Mutating a Minibinder Against NifX

The target is nitrogen fixation protein NifX from Celerinatantimonas.

Target sequence: MSSPEQTQLLFRRYQLAEIFHIPLRDINLKALLDSDFTTIADDLGISLSELEQVLAEPLDERWQLLERRTPLPANTLRCAVASMDGEWINGHFSRCPIMYVYDVSESGTSIVGLRKMPEEAGEMGHQGRVNAINDCQLLFVAAIGGPAAARVIRADIYPMKVRNVEAIEQTLERLCERLSSGSLPPWLKKVMGQSWQMEDWSA

Starting binder sequence: MSEEERRRRRRRRRRRIARRLEALQDLYHENGGGNPEVFLRRFREMILELEEAAGDDVDDEDAALFDRLLDFLSEILLN

All structures and outcomes below are computed predictions rather than measurements, and real binding may differ.

Problem 1. Would F66Y/D67E/S74V disrupt the starting design's binding to the target? Solution. No, it is predicted to enhance binding. All three mutations lie in binder helix 3. Val74 gives up serine's hydrogen bond to the backbone of target Lys161 and rests against Met160, a suitably nonpolar partner. Tyr66 keeps target Gly146 and adds Pro147, while Glu67 preserves the salt bridge to target Lys161. Binder Ile47 loses target Ala150. The added packing may explain the gain, though no single mutation can be credited. This mutant becomes the baseline.

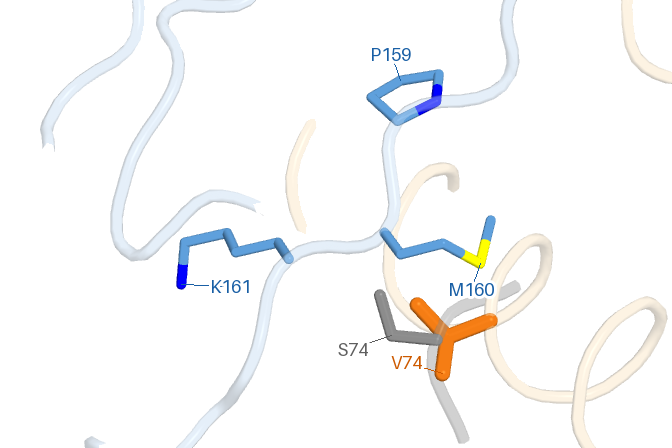
S74V beside target Pro159, Met160 and Lys161, with the old side chain gray, the new one orange and target residues blue. These views use one predicted model apiece and draw its polar contacts as dashes; the text follows the consensus of the predictions, so the two can differ.

Problem 2. If Y66F/L77I were the only difference from the baseline, would binding remain the same? Solution. Yes, it is expected to stay about the same. Without its hydroxyl, Phe66 trades target Pro147 for Gly145 and Ala149. Near the end of helix 3, Ile77 exchanges target Tyr158 and Leu188 for Leu138 and makes a backbone hydrogen bond to Arg178. Binder Glu51 loses its salt bridge to target Arg154. Gains and losses seem to cancel, and the baseline stays.

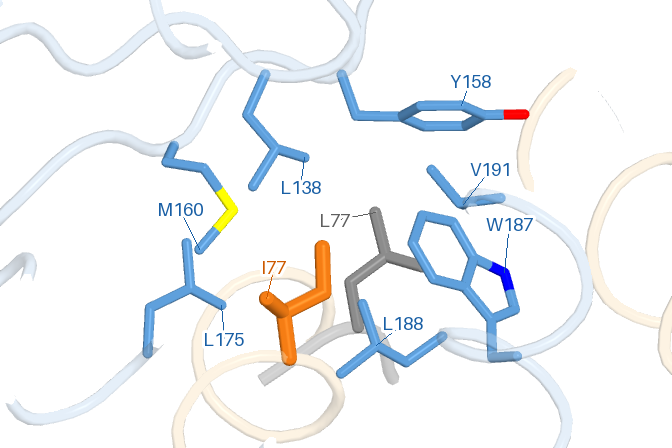
L77I among target Leu138, Tyr158, Met160, Trp187 and Leu188.

Problem 3. Which better describes the L77W/L78I mutant: a stronger binder than the baseline, or a weaker one? Solution. Neither; predicted binding is roughly equivalent. The large Trp77 ring reaches target Phe140 and Leu175 but leaves Tyr158. Ile78 keeps its backbone hydrogen bond to target Arg178 but loses Met160. This hydrophobic patch apparently has room for extra bulk, with no net benefit here. Neither mutation is kept.

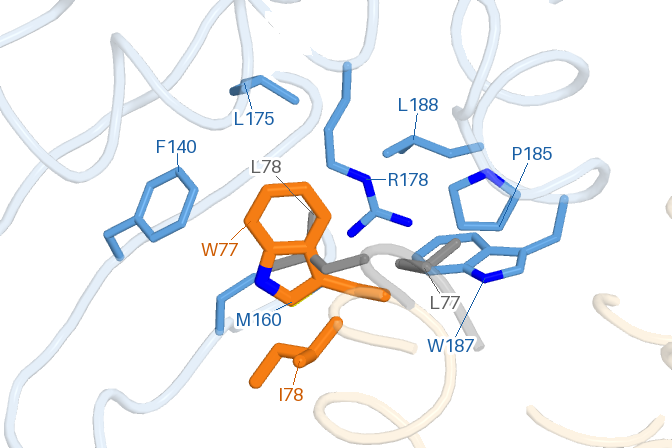
L77W/L78I with target Phe140, Met160, Leu175, Arg178 and Trp187.

Problem 4. Would R42E/L73S disrupt binding to the target? Solution. Yes, predicted binding is severely disrupted. In helix 3, Leu73 lies against target Tyr158, Pro159 and Met160. Small, polar Ser73 hydrogen bonds to the Pro159 backbone but keeps only the Met160 packing, and the binder shifts. Position 42 in helix 2 has no lasting target contact with either charge, so lost hydrophobic coverage at 73 is the likelier cause. The baseline stands.

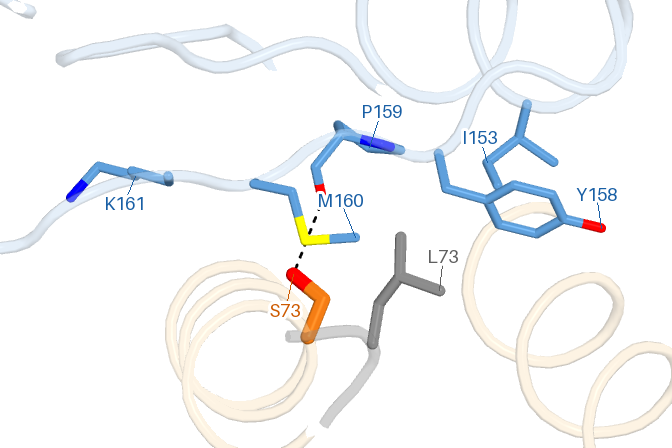
L73S facing target Tyr158, Pro159 and Met160.

Problem 5. If L70M/I76H were the only difference from the baseline, would binding remain the same? Solution. No, it is predicted to decrease. In helix 3, the Met70 side chain meets target Pro159 instead of Ala149. The more polar His76 gives up isoleucine's contact with target Trp187 and only grazes Arg178 and Pro185. Binder Tyr28 and Pro36 also lose Trp187, although Leu73 gains it. Poorer coverage of that ring may contribute, and both mutations are dropped.

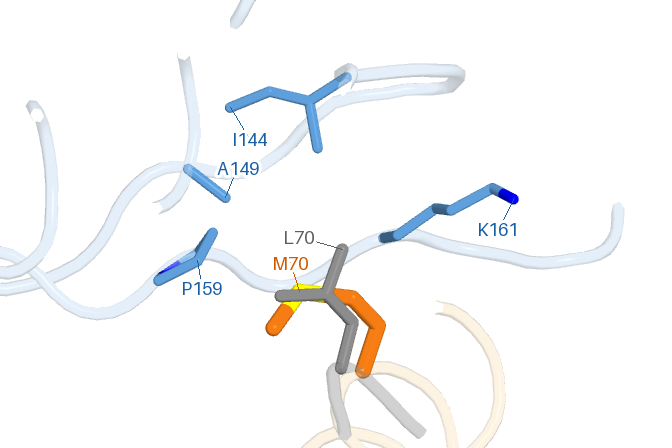
L70M near target Ala149 and Pro159.

Problem 6. Is the E51D/L70A/L78V mutant a stronger binder than the baseline, or a weaker one? Solution. A much weaker one, by prediction. Each side chain gets shorter. Asp51 in helix 2 retains target Ala150 and the salt bridge to Arg154. However, Ala70 no longer reaches target Ala149, and Val78 loses target Met160 and the backbone hydrogen bond to Arg178. The binder settles differently, plausibly because helix 3 has lost nonpolar support. The baseline is unchanged.

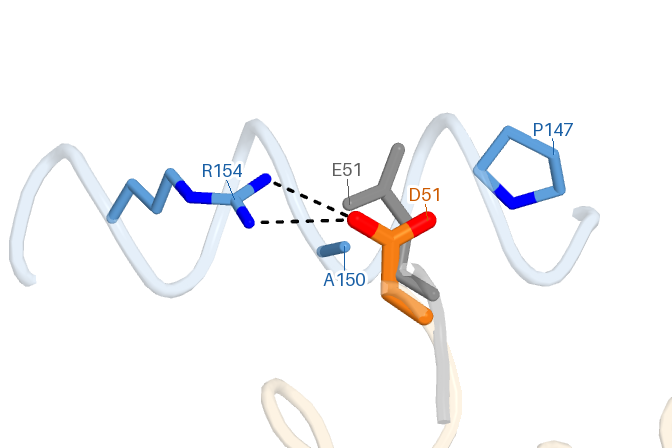
E51D beside target Pro147, Ala150 and Arg154.

Problem 7. Would Y66W/E67Q disrupt binding to the target? Solution. Yes, binding is expected to weaken. Neutral Gln67 still touches target Lys161 but cannot form the salt bridge. Bulkier Trp66 leaves target Pro147 for Ala149 and Ala150, while binder Leu48 loses Ala150 and binder Val58 loses Pro147. The missing charge, crowding by the larger ring, or both could be responsible. Neither mutation is carried forward.

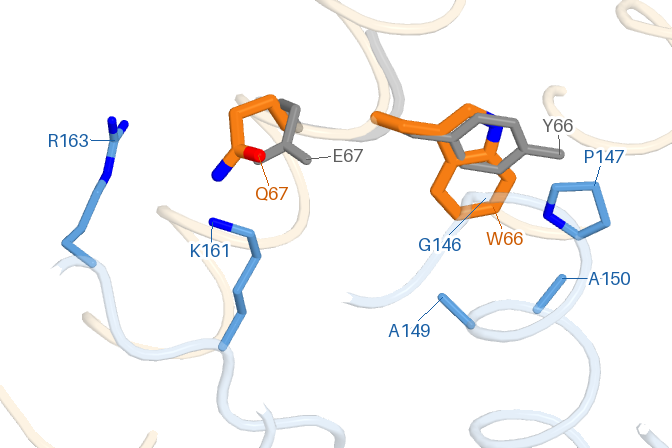
Y66W/E67Q with target Gly146, Pro147, Ala149, Ala150 and Lys161.

Problem 8. If L40I/L73S were the only difference from the baseline, would binding remain the same? Solution. No, predicted binding falls sharply. Ile40 in helix 2, branched closer to the backbone than leucine, keeps target Trp187 but loses Tyr158 and Lys190. Ser73 merely brushes target Pro159. A second large drop involving L73S suggests that this position needs a substantial nonpolar side chain, though neither mutant isolates it. The baseline stays.

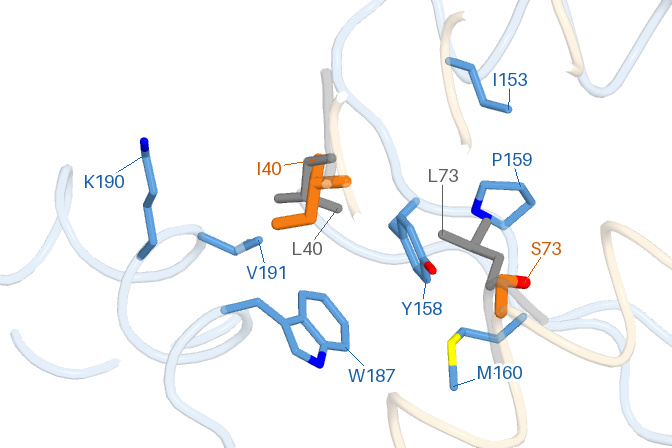
L40I/L73S near target Tyr158, Pro159, Met160, Trp187 and Lys190.

Problem 9. Which better describes the L27F/G55N mutant: a stronger binder than the baseline, or a weaker one? Solution. A far weaker one in the model. Position 27 in helix 1 has no stable target contact before or after, and Asn55 loses only a loop glycine's faint touch on target Pro147. Elsewhere, contacts change both ways: binder Tyr66 loses target Pro147, for instance, while binder Ile47 gains target Ala150. The contacts do not explain so large a drop. The mutant is set aside.

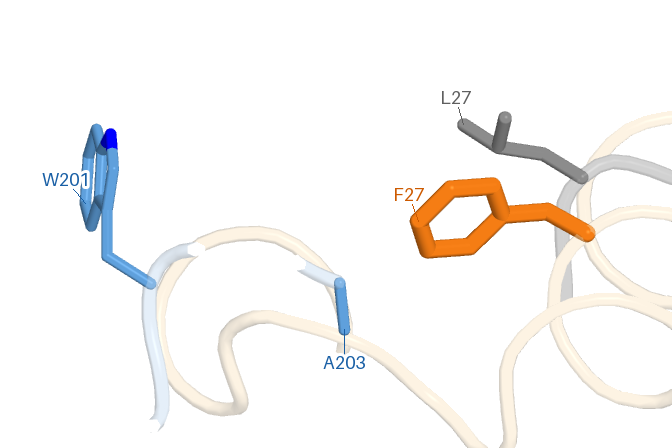
L27F with target Trp201 and Ala203.

Problem 10. Would L40Y/F43S/N79Y disrupt binding to the target? Solution. Yes, modelled binding weakens. Tyr40 keeps target Tyr158 but loses Trp187 and Lys190, and nearby Ser43 loses a glancing contact with target Ile153. At the binder's end, Tyr79 lacks the backbone hydrogen bond to target Arg178. The binder moves, and its Pro36 and Glu37 part from target Trp187 and Lys190 respectively, suggesting that helix 2 fits less well. None of these mutations is kept.

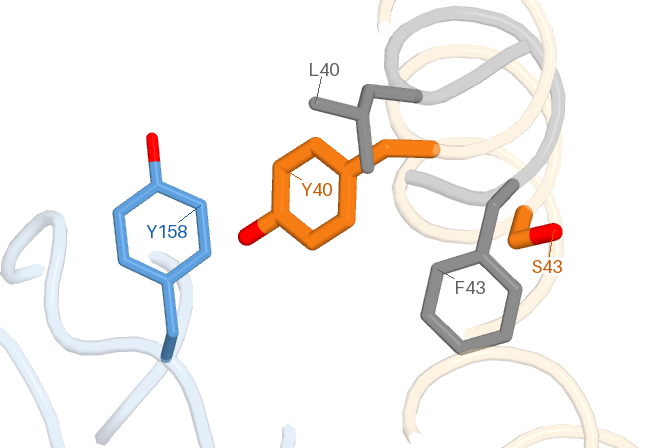
L40Y/F43S beside target Tyr158, with the old binder superimposed on the new pose.

Problem 11. If D26R/P36A/E51G were the only difference from the baseline, would binding remain the same? Solution. No, it is expected to decrease. Early in helix 2, the Pro36 ring nestles against target Pro186, Trp187 and Lys190, whereas Ala36 reaches only Pro186. Gly51 has no side chain to pair with target Arg154 and scarcely meets Ala150. Position 26 in helix 1 makes no persistent contact either way, so the helix 2 losses probably matter more. The baseline holds.

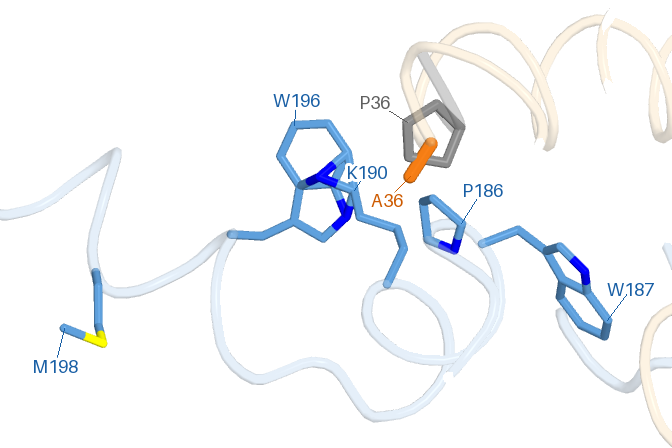
P36A near target Pro186, Trp187 and Lys190.

Problem 12. Is the L77I/L78M mutant a stronger binder than the baseline, or a weaker one? Solution. A stronger one, by prediction. Ile77 again trades target Tyr158 and Leu188 for Leu138 and hydrogen bonds through its backbone to Arg178. Long, flexible Met78 gives up target Met160 and its own Arg178 bond to reach Phe140, Arg174 and Leu175. Since L77I brings no gain alongside Y66F, methionine's reach into this largely nonpolar patch is a plausible cause, although the pair may act together. This mutant becomes the baseline.

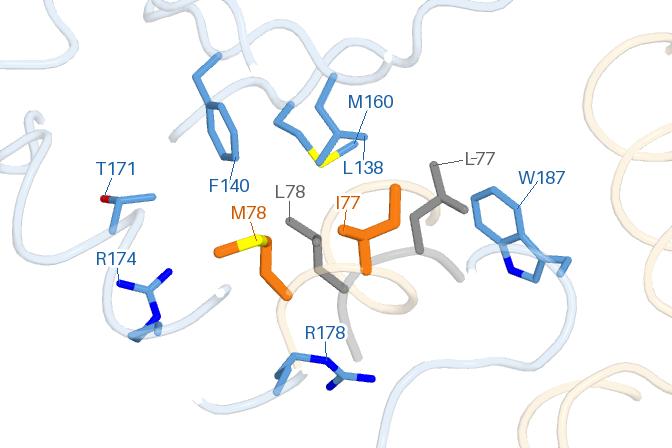
L77I/L78M among target Leu138, Phe140, Met160, Arg174 and Arg178.

Problem 13. Would E37P/A63E disrupt binding to the target? Solution. No, predicted binding looks undisturbed. Pro37 leans on target Trp187 in place of glutamate's contact with Lys190, and Glu63 in helix 3 only skims target Gly146. Binder Pro36, Ile76 and Ile77 lose target Pro186, Trp187 and Leu138 respectively, perhaps offsetting the new contact between rings. The baseline is retained.

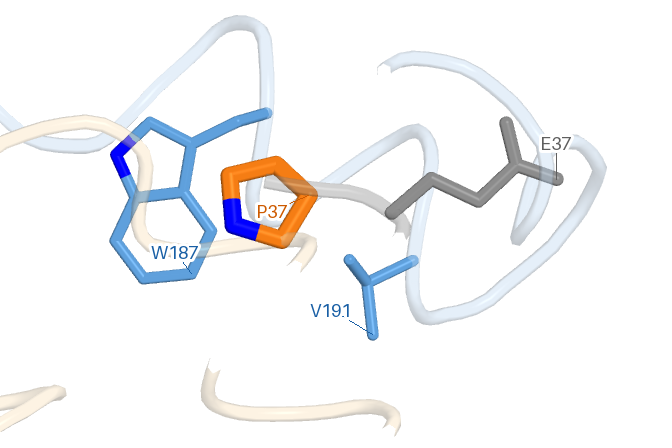
E37P near target Trp187 and Val191, with the old binder superimposed on the new pose.

Problem 14. If F43M/R44Q/L73K were the only difference from the baseline, would binding remain the same? Solution. No, it is predicted to decrease greatly. The mutant cannot be placed reliably on the target, so only the old contacts offer clues. Phe43 lightly touches target Ile153. Arg44 hydrogen bonds to the Ile153 backbone and forms a salt bridge with target Asp156, a pairing glutamine cannot make. Lys73 would bring a charge to where leucine meets target Tyr158, Pro159, Met160 and Trp187. Either charge change could be costly, and the mutant is dropped.

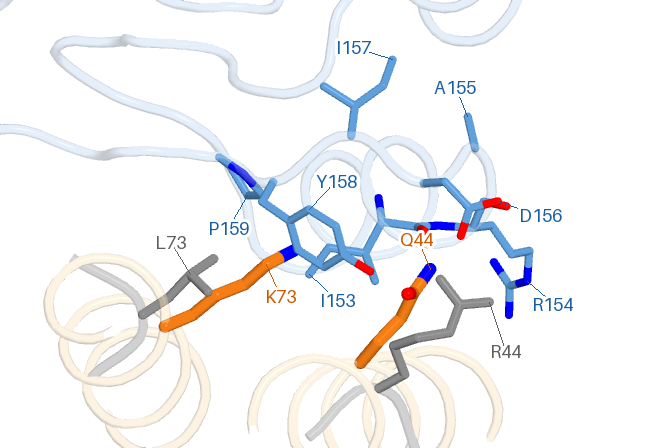
R44Q/L73K near target Ile153, Asp156, Tyr158 and Pro159, with the mutant superimposed on the baseline pose.

Problem 15. Which better describes the L70A/D71S mutant: a stronger binder than the baseline, or a weaker one? Solution. It is predicted to be much weaker. Ala70 loses target Ala149, instead touching Lys161 and forming a backbone hydrogen bond with it. Ser71 forfeits aspartate's salt bridge to target Arg163. Both mutants containing L70A fare very poorly, which suggests that leucine's bulk matters, though the lost charge may contribute here. The baseline stays.

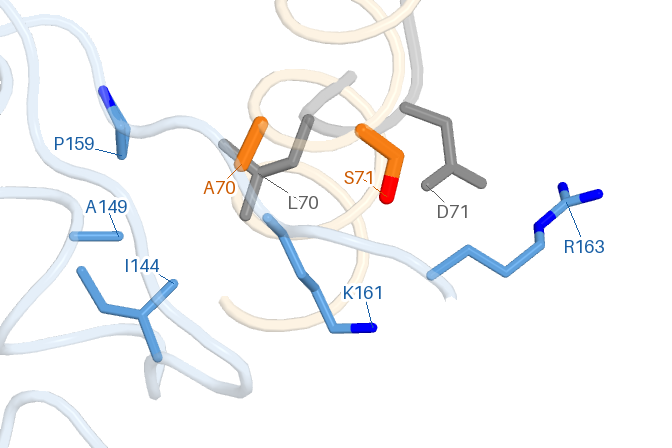
L70A/D71S with target Ala149, Lys161 and Arg163.

The best design is the mutant from Problem 12. It carries F66Y/D67E/S74V/L77I/L78M and is predicted to bind far better than the starting design.

Final binder sequence: MSEEERRRRRRRRRRRIARRLEALQDLYHENGGGNPEVFLRRFREMILELEEAAGDDVDDEDAALYERLLDFLVEIIMN

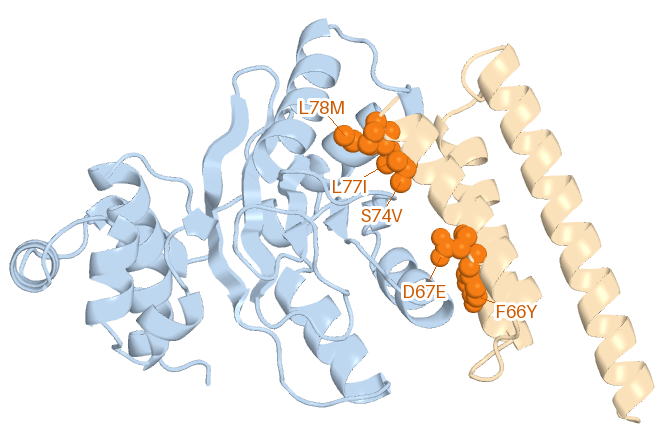
The final complex, with the target pale blue, the binder pale orange and side chains that differ from the start as orange spheres.

The predictions favor a binder whose helices 2 and 3 cover the target's hydrophobic surface around Tyr158, Met160 and Trp187. On the binder, that means proline at 36, leucines at 40, 70 and 73, and branched nonpolar residues at 74, 76 and 77. Methionine at 78 extends the coverage to target Phe140 and Leu175, while tyrosine or perhaps phenylalanine at 66 suits target Gly146. Around this core, the predictions favor complementary charges, pairing binder Arg44, Glu51, Glu67 and Asp71 with target Asp156, Arg154, Lys161 and Arg163 respectively.

Binder positions 37, 63 and 77 appear tolerant of change. Although every mutation is seen only in combination, the predictions argue against shrinking Leu70, putting polar residues at 73 or 76, removing the salt bridges, or loosening the packing around target Trp187.